# Antibody edits against the Ner winged helix-turn-helix domain

The target was the Ner winged helix-turn-helix DNA-binding domain-containing protein.

Target sequence: MGMIWTKPKIKCALEERGMTLTGLADLNGINPSVMRNVWTRGSRGAEKALAEFLDVKPAELFPDRYPIRKSRLLSKENEALIERAKAQRAADNGCAA

Starting antibody Fv, numbered sequentially along each chain: VH: EVQLVQSGPELKKPGASVKVSCKASGYTRTLGIINWVRQAPGQGLEWMGWIYRGPSKQTYADDFKGRFVFSLDTSVSTAYLQISSLKAEDTAVYYCERQTLGDNWGQGTLVTVSS VL: DIQVTQSPSSLSASVGDRVTITCITSTDSRNRINWYQQKPGKVPKLLISGASSPQPGVPSRFSGSGSGTDFTLTISSLQPEDVATYYCLQRVFSGSTFGQGTKVEIK

The predicted pose of the binder on its target:
Amino acid sequence: MGMIWTKPKIKCALEERGMTLTGLADLNGINPSVMRNVWTRGSRGAEKALAEFLDVKPAELFPDRYPIRKSRLLSKENEALIERAKAQRAADNGCAA
Amino acid sequence: EVQLVQSGPELKKPGASVKVSCKASGYTRTLGIINWVRQAPGQGLEWMGWIYRGPSKQTYADDFKGRFVFSLDTSVSTAYLQISSLKAEDTAVYYCERQTLGDNWGQGTLVTVSS
Amino acid sequence: DIQVTQSPSSLSASVGDRVTITCITSTDSRNRINWYQQKPGKVPKLLISGASSPQPGVPSRFSGSGSGTDFTLTISSLQPEDVATYYCLQRVFSGSTFGQGTKVEIK
């Protein structure tokens, strides 16, 4: 089962395994209101807690929220590496005896 | 698929201690909630309690408050049950069970306490 | 909520018979009842979760029903491989309680 995870299906699966949203929030140190609002607001911690309990990946529960936009983060890292390399080359030229 | 592999059988004298291990093997996430279940010879299943993410997140059934201590070592994906001041009535098979969507039990560990 | 009572404690039936096992809880469990099968020398196996949801691979002759405090596991046509002890479990966040078990044998 679990082809499409909906809010009612997720809540039913929790209940069948003796778990509640509030209980799961408490176990993971998550604000209960953050957990209750997971359906409408993104929260990586709440989403991870649900996925771990149900033994699935977060993308399976919340497919519209994943993947995280890593290309923007990587682009910033790449930009930083490029600028560092340029600075190093300029410093090397400046040190030519 | 996660498998729970428990430590081997133990033979102990009254008053000793024992530590049963329950290792999750294969694909690893956090262990989730680990339940411990006792079954004395010829008897039914008894829920002992559960542990989640270390000592601050655990619950014991009333009959198991005291000499029974759960712990986790998340670095090796292993749950532990320690029983101190062993008594003859502690003779039983002890199971770990992972509380998740599926069905996930260890194979059981026989602890025998006899003089 | 500390009491979960199964009946009968044991039964003996013929192959093909319909078998029913009941589980009564002292407090409202809604649908938070699991049924387990334990064959001699084996670990418990989850058959039914949420009172009525069979696990993958469980033969269709096994069914669960009930809600609130009264729950039933039914084996519509008992087979020789169904010789086992059956347990209900009430599982709530605060804790869990097993019934005493029902030993099922073939005549």
């Amino acid at each position: 089962m679990g082809m499409i995870w909906t809010k009612p299906k997720i809540k039913c699966a929790l209940e069948e395994r003796g778990m509640t949203l509030t209980g799961l929030a408490d176990l993971n140190g998550i604000n209960p209101s953050v957990m209750r609002n997971v359906w409408t607001r993104g929260s990586r911690g709440a989403e991870k807690a649900l996925a771990e309990f149900l033994d699935v990946k977060p993308a399976e529960l919340f497919p519209d929220r994943y993947p995280i936009r890593k290309s923007r983060l990587l682009s910033k890292e790449n930009e930083a590496l490029i600028e560092r390399a340029k600075a190093q080359r300029a410093a090397d030229n400046g040190c030519a005896a | 698929e996660v498998q729970l592999v428990q430590s081997g059988p133990e033979l102990k004298k009254p008053g000793a201690s024992v530590k049963v291990s329950c290792k999750a093997s294969g694909y690893t996430r956090t262990l989730g909630i680990i339940n411990w279940v006792r079954q004395a010879p010829g008897q039914g299943l008894e829920w002992m309690g559960w542990i989640y993410r270390g000592p601050s997140k655990q619950t014991y059934a009333d009959d198991f408050k005291g000499r029974f201590v759960f712990s986790l070592d998340t670095s090796v994906s292993t749950a532990y049950l320690q029983i101190s001041s062993l008594k003859a009535e502690d003779t039983a098979v002890y199971y770990c069970e992972r509380q998740t969507l599926g069905d996930n039990w260890g194979q059981g560990t026989l602890v025998t306490v006899s003089s | 909520d500390i009491q979960v009572t199964q009946s009968p404690s044991s039964l003996s039936a013929s192959v093909g018979d319909r078998v029913t096992i009941t589980c009564i809880t002292s407090t409202d469990s809604r649908n938070r009842i699991n049924w387990y099968q334990q064959k001699p020398g084996k670990v418990p196996k989850l058959l039914i979760s949420g009172a009525s949801s069979p696990q993958p691979g469980v033969p269709s002759r096994f069914s669960g029903s009930g809600s609130g405090t009264d729950f039933t596991l039914t084996i519509s046509s008992l087979q020789p491989e169904d010789v086992a002890t059956y347990y209900c479990l009430q599982r709530v966040f605060s804790g869990s309680t097993f019934g005493q078990g029902t030993k099922v044998e073939i005549k």

All structures and binding effects described here came from computation, not from experiment.

## Loops facing the target's Arg17 and Leu27

The first design had arginine in place of VL Gln55, which made no lasting contact with the target. It scored level with the starting sequence, which remained the working design. The arginine lay near the target's Arg17, a pairing of like charges that offered no obvious benefit.

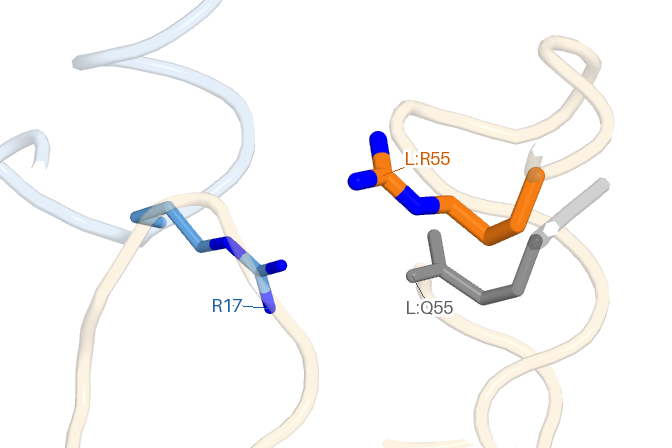
Arginine in place of VL Gln55 near target Arg17, with the old side chain gray, the new one orange and target residues blue. The close-ups each come from a single predicted structure, whose polar contacts are dashed; a bond that most other predictions lack is treated as absent in the text.

The next design combined tyrosine in place of VH Arg29 with leucine in place of VL Phe93. Arg29 had hydrogen-bonded to the backbone of target Asp55 and rested against Val56, while Phe93 had covered target Met19, Gly23 and Leu27 and formed a backbone hydrogen bond with Gly18. Predicted stability hardly moved, and neither edit was kept. Leucine covered the same hydrophobic patch without the backbone bond, and the tyrosine found no steady partner. New hydrogen bonds from VH Tyr27 and Tyr52 to target Lys57 and Glu52, respectively, may have offset the losses.

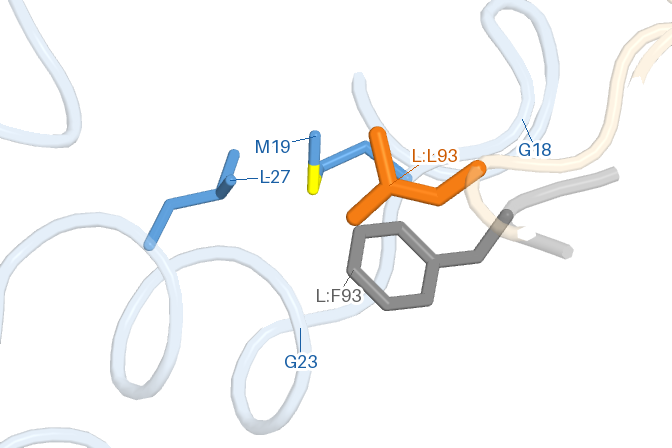
Leucine in place of VL Phe93, with target Gly18, Met19, Gly23 and Leu27.

Arginine in place of VH Tyr52 was then paired with isoleucine in place of VH Leu101. The tyrosine had lain against target Leu27 and Asn28, hydrogen-bonding to the latter; the leucine had touched target Trp5 and Arg17, with a backbone bond to Arg17. This design scored far below the working design and could not be positioned reliably. Putting a charge against Leu27 was a plausible cause, though this design could not separate the edits.

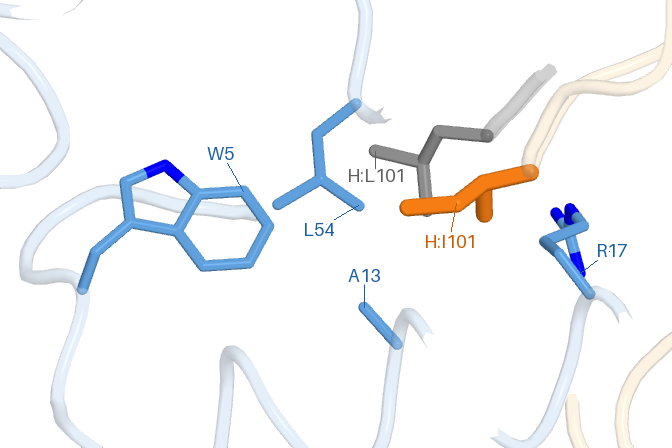
Isoleucine in place of VH Leu101, overlaid on the working design's pose, with target Trp5, Ala13, Arg17 and Leu54.

Phenylalanine in place of VH Gly102 came with glycine in place of VL Val92. The original residues only grazed target Arg17 and Gly18, respectively. The score was essentially unchanged, and both edits were dropped. The replacements remained just as peripheral, which probably explained why such large changes in size mattered so little.

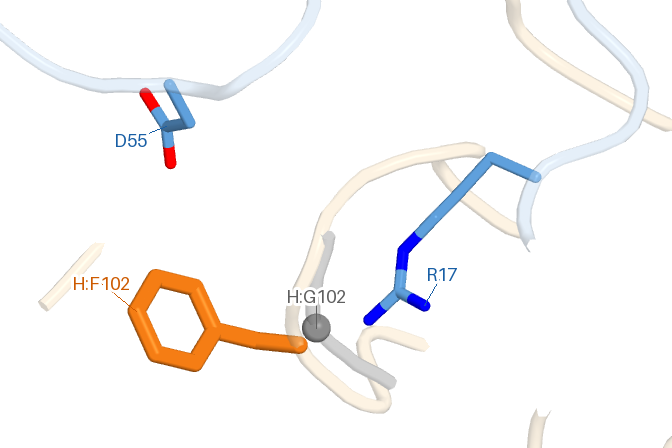
Phenylalanine in place of VH Gly102, with target Arg17 and Asp55.

## The target's Glu15 edge and hydrophobic surfaces

Lysine in place of VL Arg30 altered a residue that formed a salt bridge with target Glu15. The edit was predicted to be neutral and was not retained. Lysine held no steady contact, and VL Arg32 stopped packing against Glu15, so this particular bridge appeared dispensable, at least while the positive charge remained.

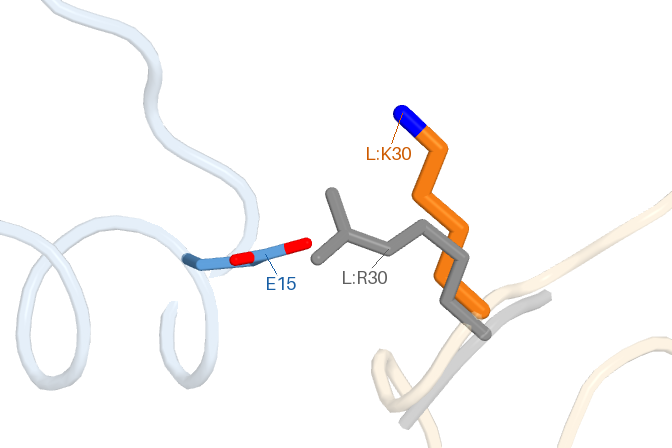
Lysine in place of VL Arg30, with target Glu15.

Isoleucine in place of VH Leu101, the neighbor of target Trp5 and Arg17, returned alongside lysine in place of VL Asn31, which brushed target Glu15. The pair scored on a par with the working design and was set aside. Isoleucine kept the backbone bond to Arg17 and shifted onto target Ala13 and Leu54, while lysine made no stable contact. This tolerance pointed to the Tyr52 edit as the likelier source of the earlier large drop.

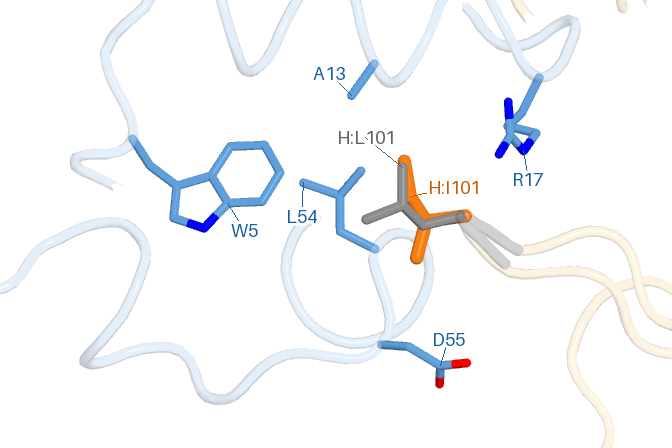
Isoleucine in place of VH Leu101, with target Trp5, Ala13, Arg17, Leu54 and Asp55.

Another design carried leucine in place of VL Arg30 and isoleucine in place of VL Arg32, both formerly salt-bridged to target Glu15. Together the edits were predicted to destabilize the complex and were rejected. No dependable pose emerged, but hydrocarbon side chains cannot pair with a carboxylate, and Glu15 probably needed some positive charge here.

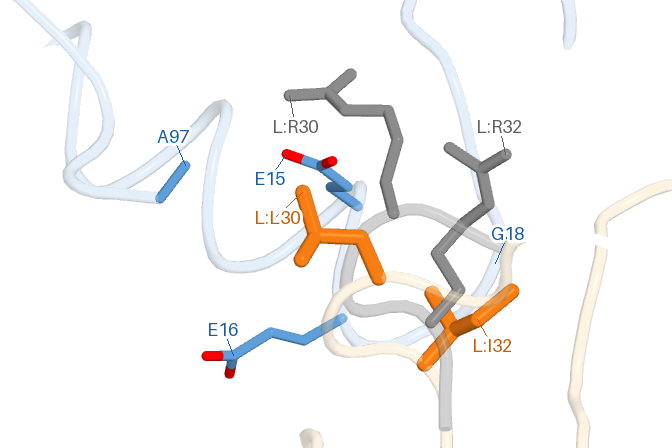
Leucine in place of VL Arg30 and isoleucine in place of VL Arg32, with target Glu15, Glu16, Gly18 and Ala97.

Threonine in place of VH Tyr52 and serine in place of VL Phe93 changed two aromatic residues that both lay against target Leu27. The design scored far below the working design, and its pose was uncertain. Small polar side chains would likely leave this hydrophobic surface poorly covered, although the loss could not be divided between them.

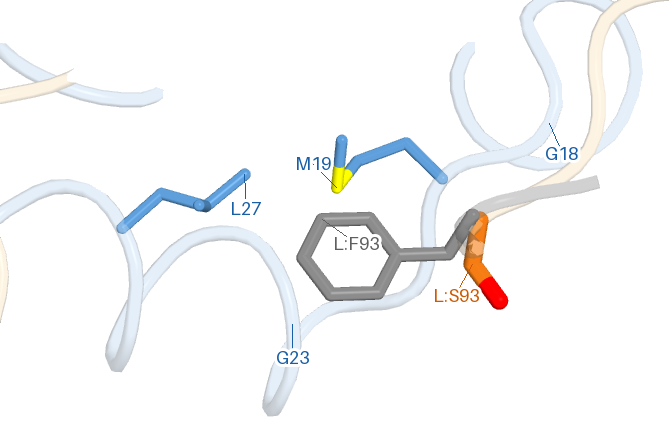
Serine in place of VL Phe93, with target Gly18, Met19, Gly23 and Leu27.

## The VH loops

Isoleucine in place of VH Thr30 enlarged a residue that scarcely reached target Glu52. The score held steady, so the starting sequence remained the working design. Isoleucine packed against Glu52, and VH Lys57 gained a salt bridge with target Asp26, but these additions brought no evident return.

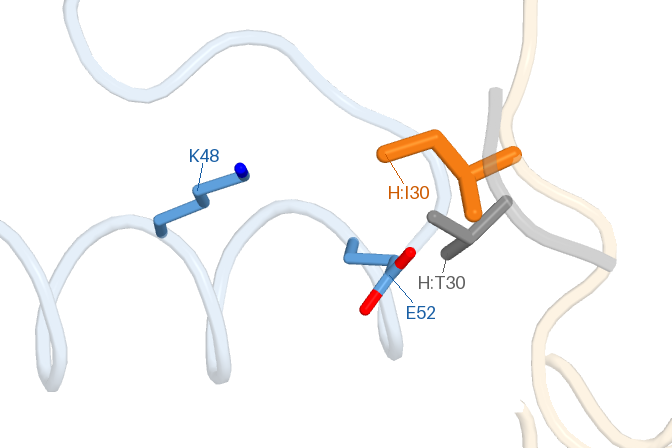
Isoleucine in place of VH Thr30, with target Lys48 and Glu52.

In VH CDR3, asparagine in place of Gln99 accompanied tyrosine in place of Asp103. The glutamine had hydrogen-bonded to the backbone of target Arg17, and the aspartate had no regular partner. The pair was predicted to stabilize the complex, and this became the working design. Asparagine preserved the bond and also packed against Arg17, while tyrosine both leaned on that arginine and hydrogen-bonded to it. VH Thr100 additionally met target Asp55. Closer enclosure of Arg17 was the likely reason, since an aromatic ring suits arginine's flat, charged tip, but neither edit was tested alone.

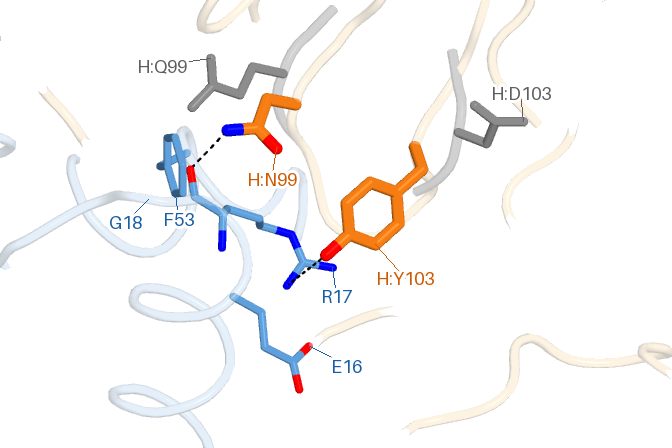
Asparagine in place of VH Gln99 and tyrosine in place of VH Asp103, with target Glu16, Arg17, Gly18 and Phe53.

On this background, asparagine in place of VH Arg53 was combined with isoleucine in place of VH Leu101. Arg53 had formed a salt bridge with target Glu52; Leu101 had touched target Trp5 and bonded through its backbone to Arg17. The design scored about the same and was not adopted. Asparagine lost contact, and isoleucine lay against target Trp5 and Leu54 without the backbone bond. New packing by VH Pro55 on target Leu27 and Asn28 perhaps compensated.

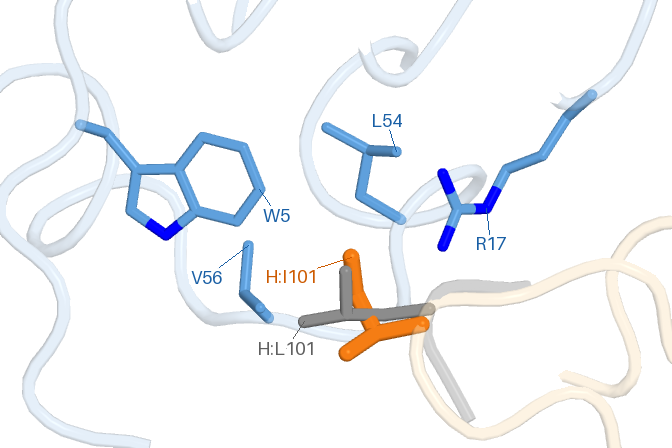
Isoleucine in place of VH Leu101, with target Trp5, Arg17, Leu54 and Val56.

Arginine in place of VH Trp50 was tested with glutamate in place of VH Thr100. The tryptophan had rested on target Leu27, and the threonine had touched target Asp55 while its backbone bonded to Arg17. These edits were predicted to destabilize the complex severely and were discarded. With no trustworthy pose, either remained suspect: arginine brought charge to a hydrophobic contact, and glutamate risked repulsion from Asp55.

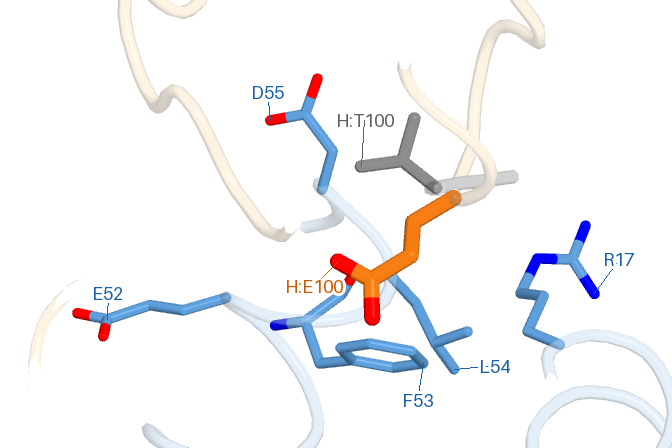
Glutamate in place of VH Thr100, overlaid on the working design's pose, with target Arg17, Glu52, Phe53, Leu54 and Asp55.

## The VL rim and VH CDR1

Tryptophan in place of VL Asn31 and glycine in place of VL Ser53 changed residues that lightly touched target Glu15 and Glu16, respectively. The result scored below the working design and was abandoned. Tryptophan packed against Glu15, glycine made no steady contact, and VH Thr100 left target Asp55, although VH Arg29 gained contacts with target Asp55 and Lys57. These mixed changes did not clearly explain the decline.

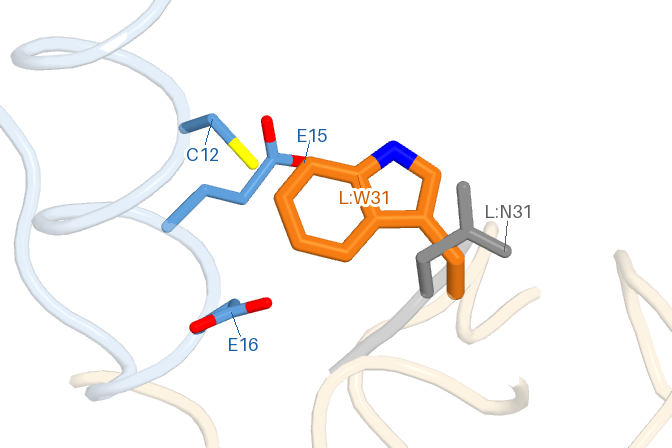
Tryptophan in place of VL Asn31, with target Cys12, Glu15 and Glu16.

Leucine in place of VH Ile33 reshaped a side chain that by now lay against target Phe53. The edit was predicted to stabilize the complex and entered the working design. Leucine kept that contact, while VH Arg29 gained a backbone bond to target Asp55 and packing on Lys57, and VH Thr100 reached target Leu54. Moving the side chain's branch away from the backbone may have let the neighboring loops settle closer.

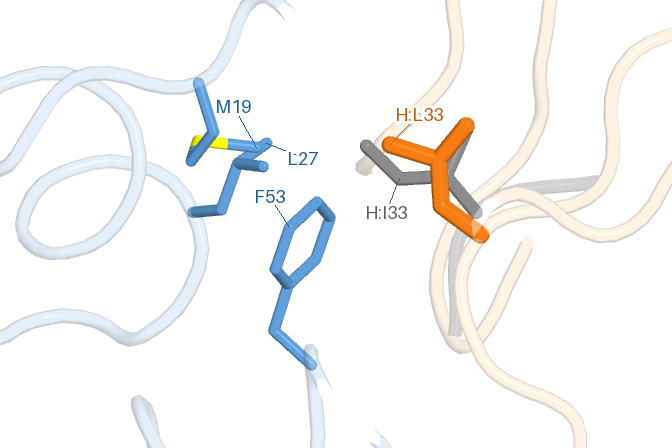
Leucine in place of VH Ile33, with target Met19, Leu27 and Phe53.

Tyrosine in place of VH Arg29 was revisited, now with serine in place of VH Thr30. Arg29 had hydrogen-bonded to target Asp55 and packed on Val56 and Lys57; Thr30 had touched target Glu52 and Asp55, bonding to the latter through its backbone. The design scored above the working design and replaced it. Tyrosine spread across target Lys48, Ala51, Glu52, Val56, Lys57 and Pro58, serine stayed against Glu52, and the backbones of VH residues 28 to 30 bonded to Asp55. The broad ring contact probably helped. However, the same tyrosine had found no partner earlier, so its fit may have depended on the smaller serine or the other intervening changes.

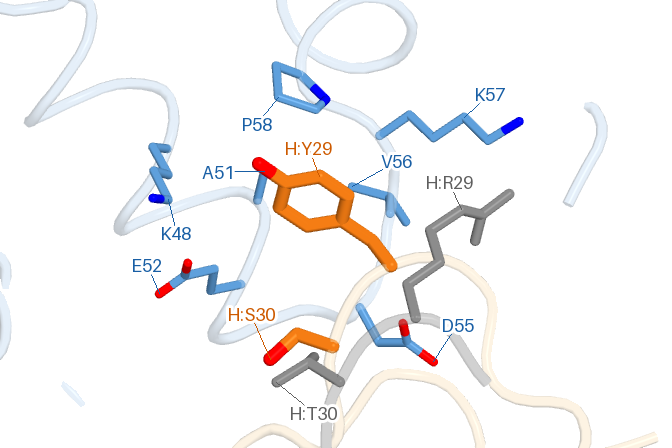
Tyrosine in place of VH Arg29 and serine in place of VH Thr30, with target Lys48, Ala51, Glu52, Asp55, Val56, Lys57 and Pro58.

Lysine in place of VL Gly50 added a long side chain where the binder just skimmed target Glu16. It scored far below the working design and was not kept. The lysine formed a salt bridge with target Glu15 and packed on Cys12 and Glu16, but VL Arg32 no longer packed on Glu15 and VH Tyr29 lost target Lys48. Crowding or backbone strain may have outweighed the new bridge, though the contacts alone did not account for so large a drop.

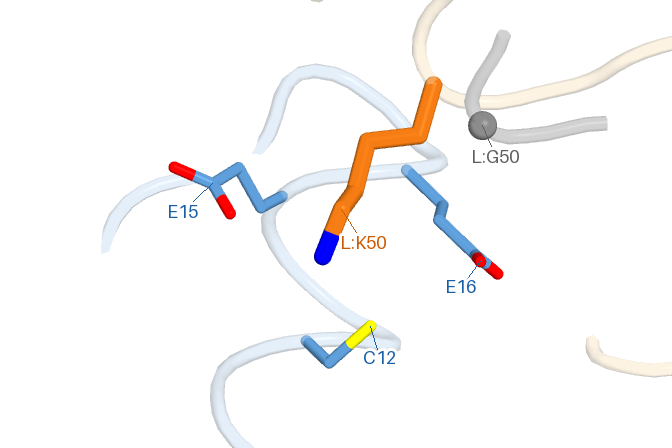
Lysine in place of VL Gly50, with target Cys12, Glu15 and Glu16.

## What the target asks of a binder

The best design carried VH Tyr29, Ser30, Leu33, Asn99 and Tyr103, with VL unchanged. It scored far above the starting design, and its predicted interface was moderately confident.

Best design: VH: EVQLVQSGPELKKPGASVKVSCKASGYTYSLGLINWVRQAPGQGLEWMGWIYRGPSKQTYADDFKGRFVFSLDTSVSTAYLQISSLKAEDTAVYYCERNTLGYNWGQGTLVTVSS VL: DIQVTQSPSSLSASVGDRVTITCITSTDSRNRINWYQQKPGKVPKLLISGASSPQPGVPSRFSGSGSGTDFTLTISSLQPEDVATYYCLQRVFSGSTFGQGTKVEIK

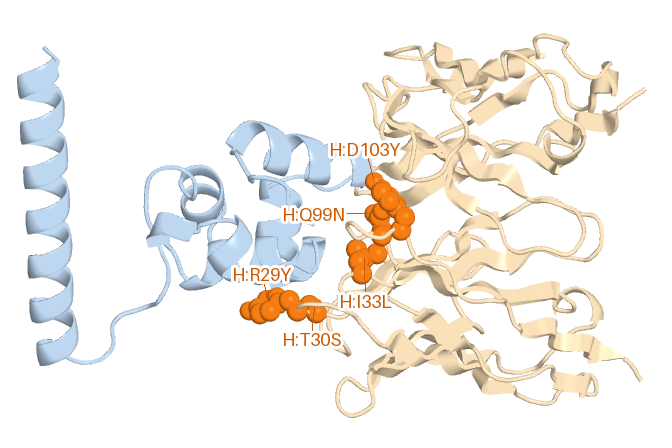
The whole final complex, with the target pale blue, the binder pale orange and side chains that differ from the start as orange spheres.

The predictions favored hydrophobic cover for target Leu27 from VH Trp50, VH Tyr52 and VL Phe93, where leucine also appeared acceptable. They favored leucine at VH 33 against target Phe53 and accepted leucine or isoleucine at VH 101. Target Arg17 was best served by VH Asn99 and Tyr103 together, which combined hydrogen bonding with packing. VH Tyr29 with Ser30 suited the target's surface from Lys48 to Pro58, where Asp55 received backbone hydrogen bonds and a salt bridge from VH Arg98. Positive charge at VL 30 and 32 suited target Glu15.

The predictions disfavored designs that put charged or small polar residues against Leu27, placed glutamate at VH 100 or removed both VL charges facing Glu15, although these all came from paired edits. They also disfavored the bulkier VL rim designs, most clearly lysine at VL 50, where a new salt bridge came with a much weaker predicted complex.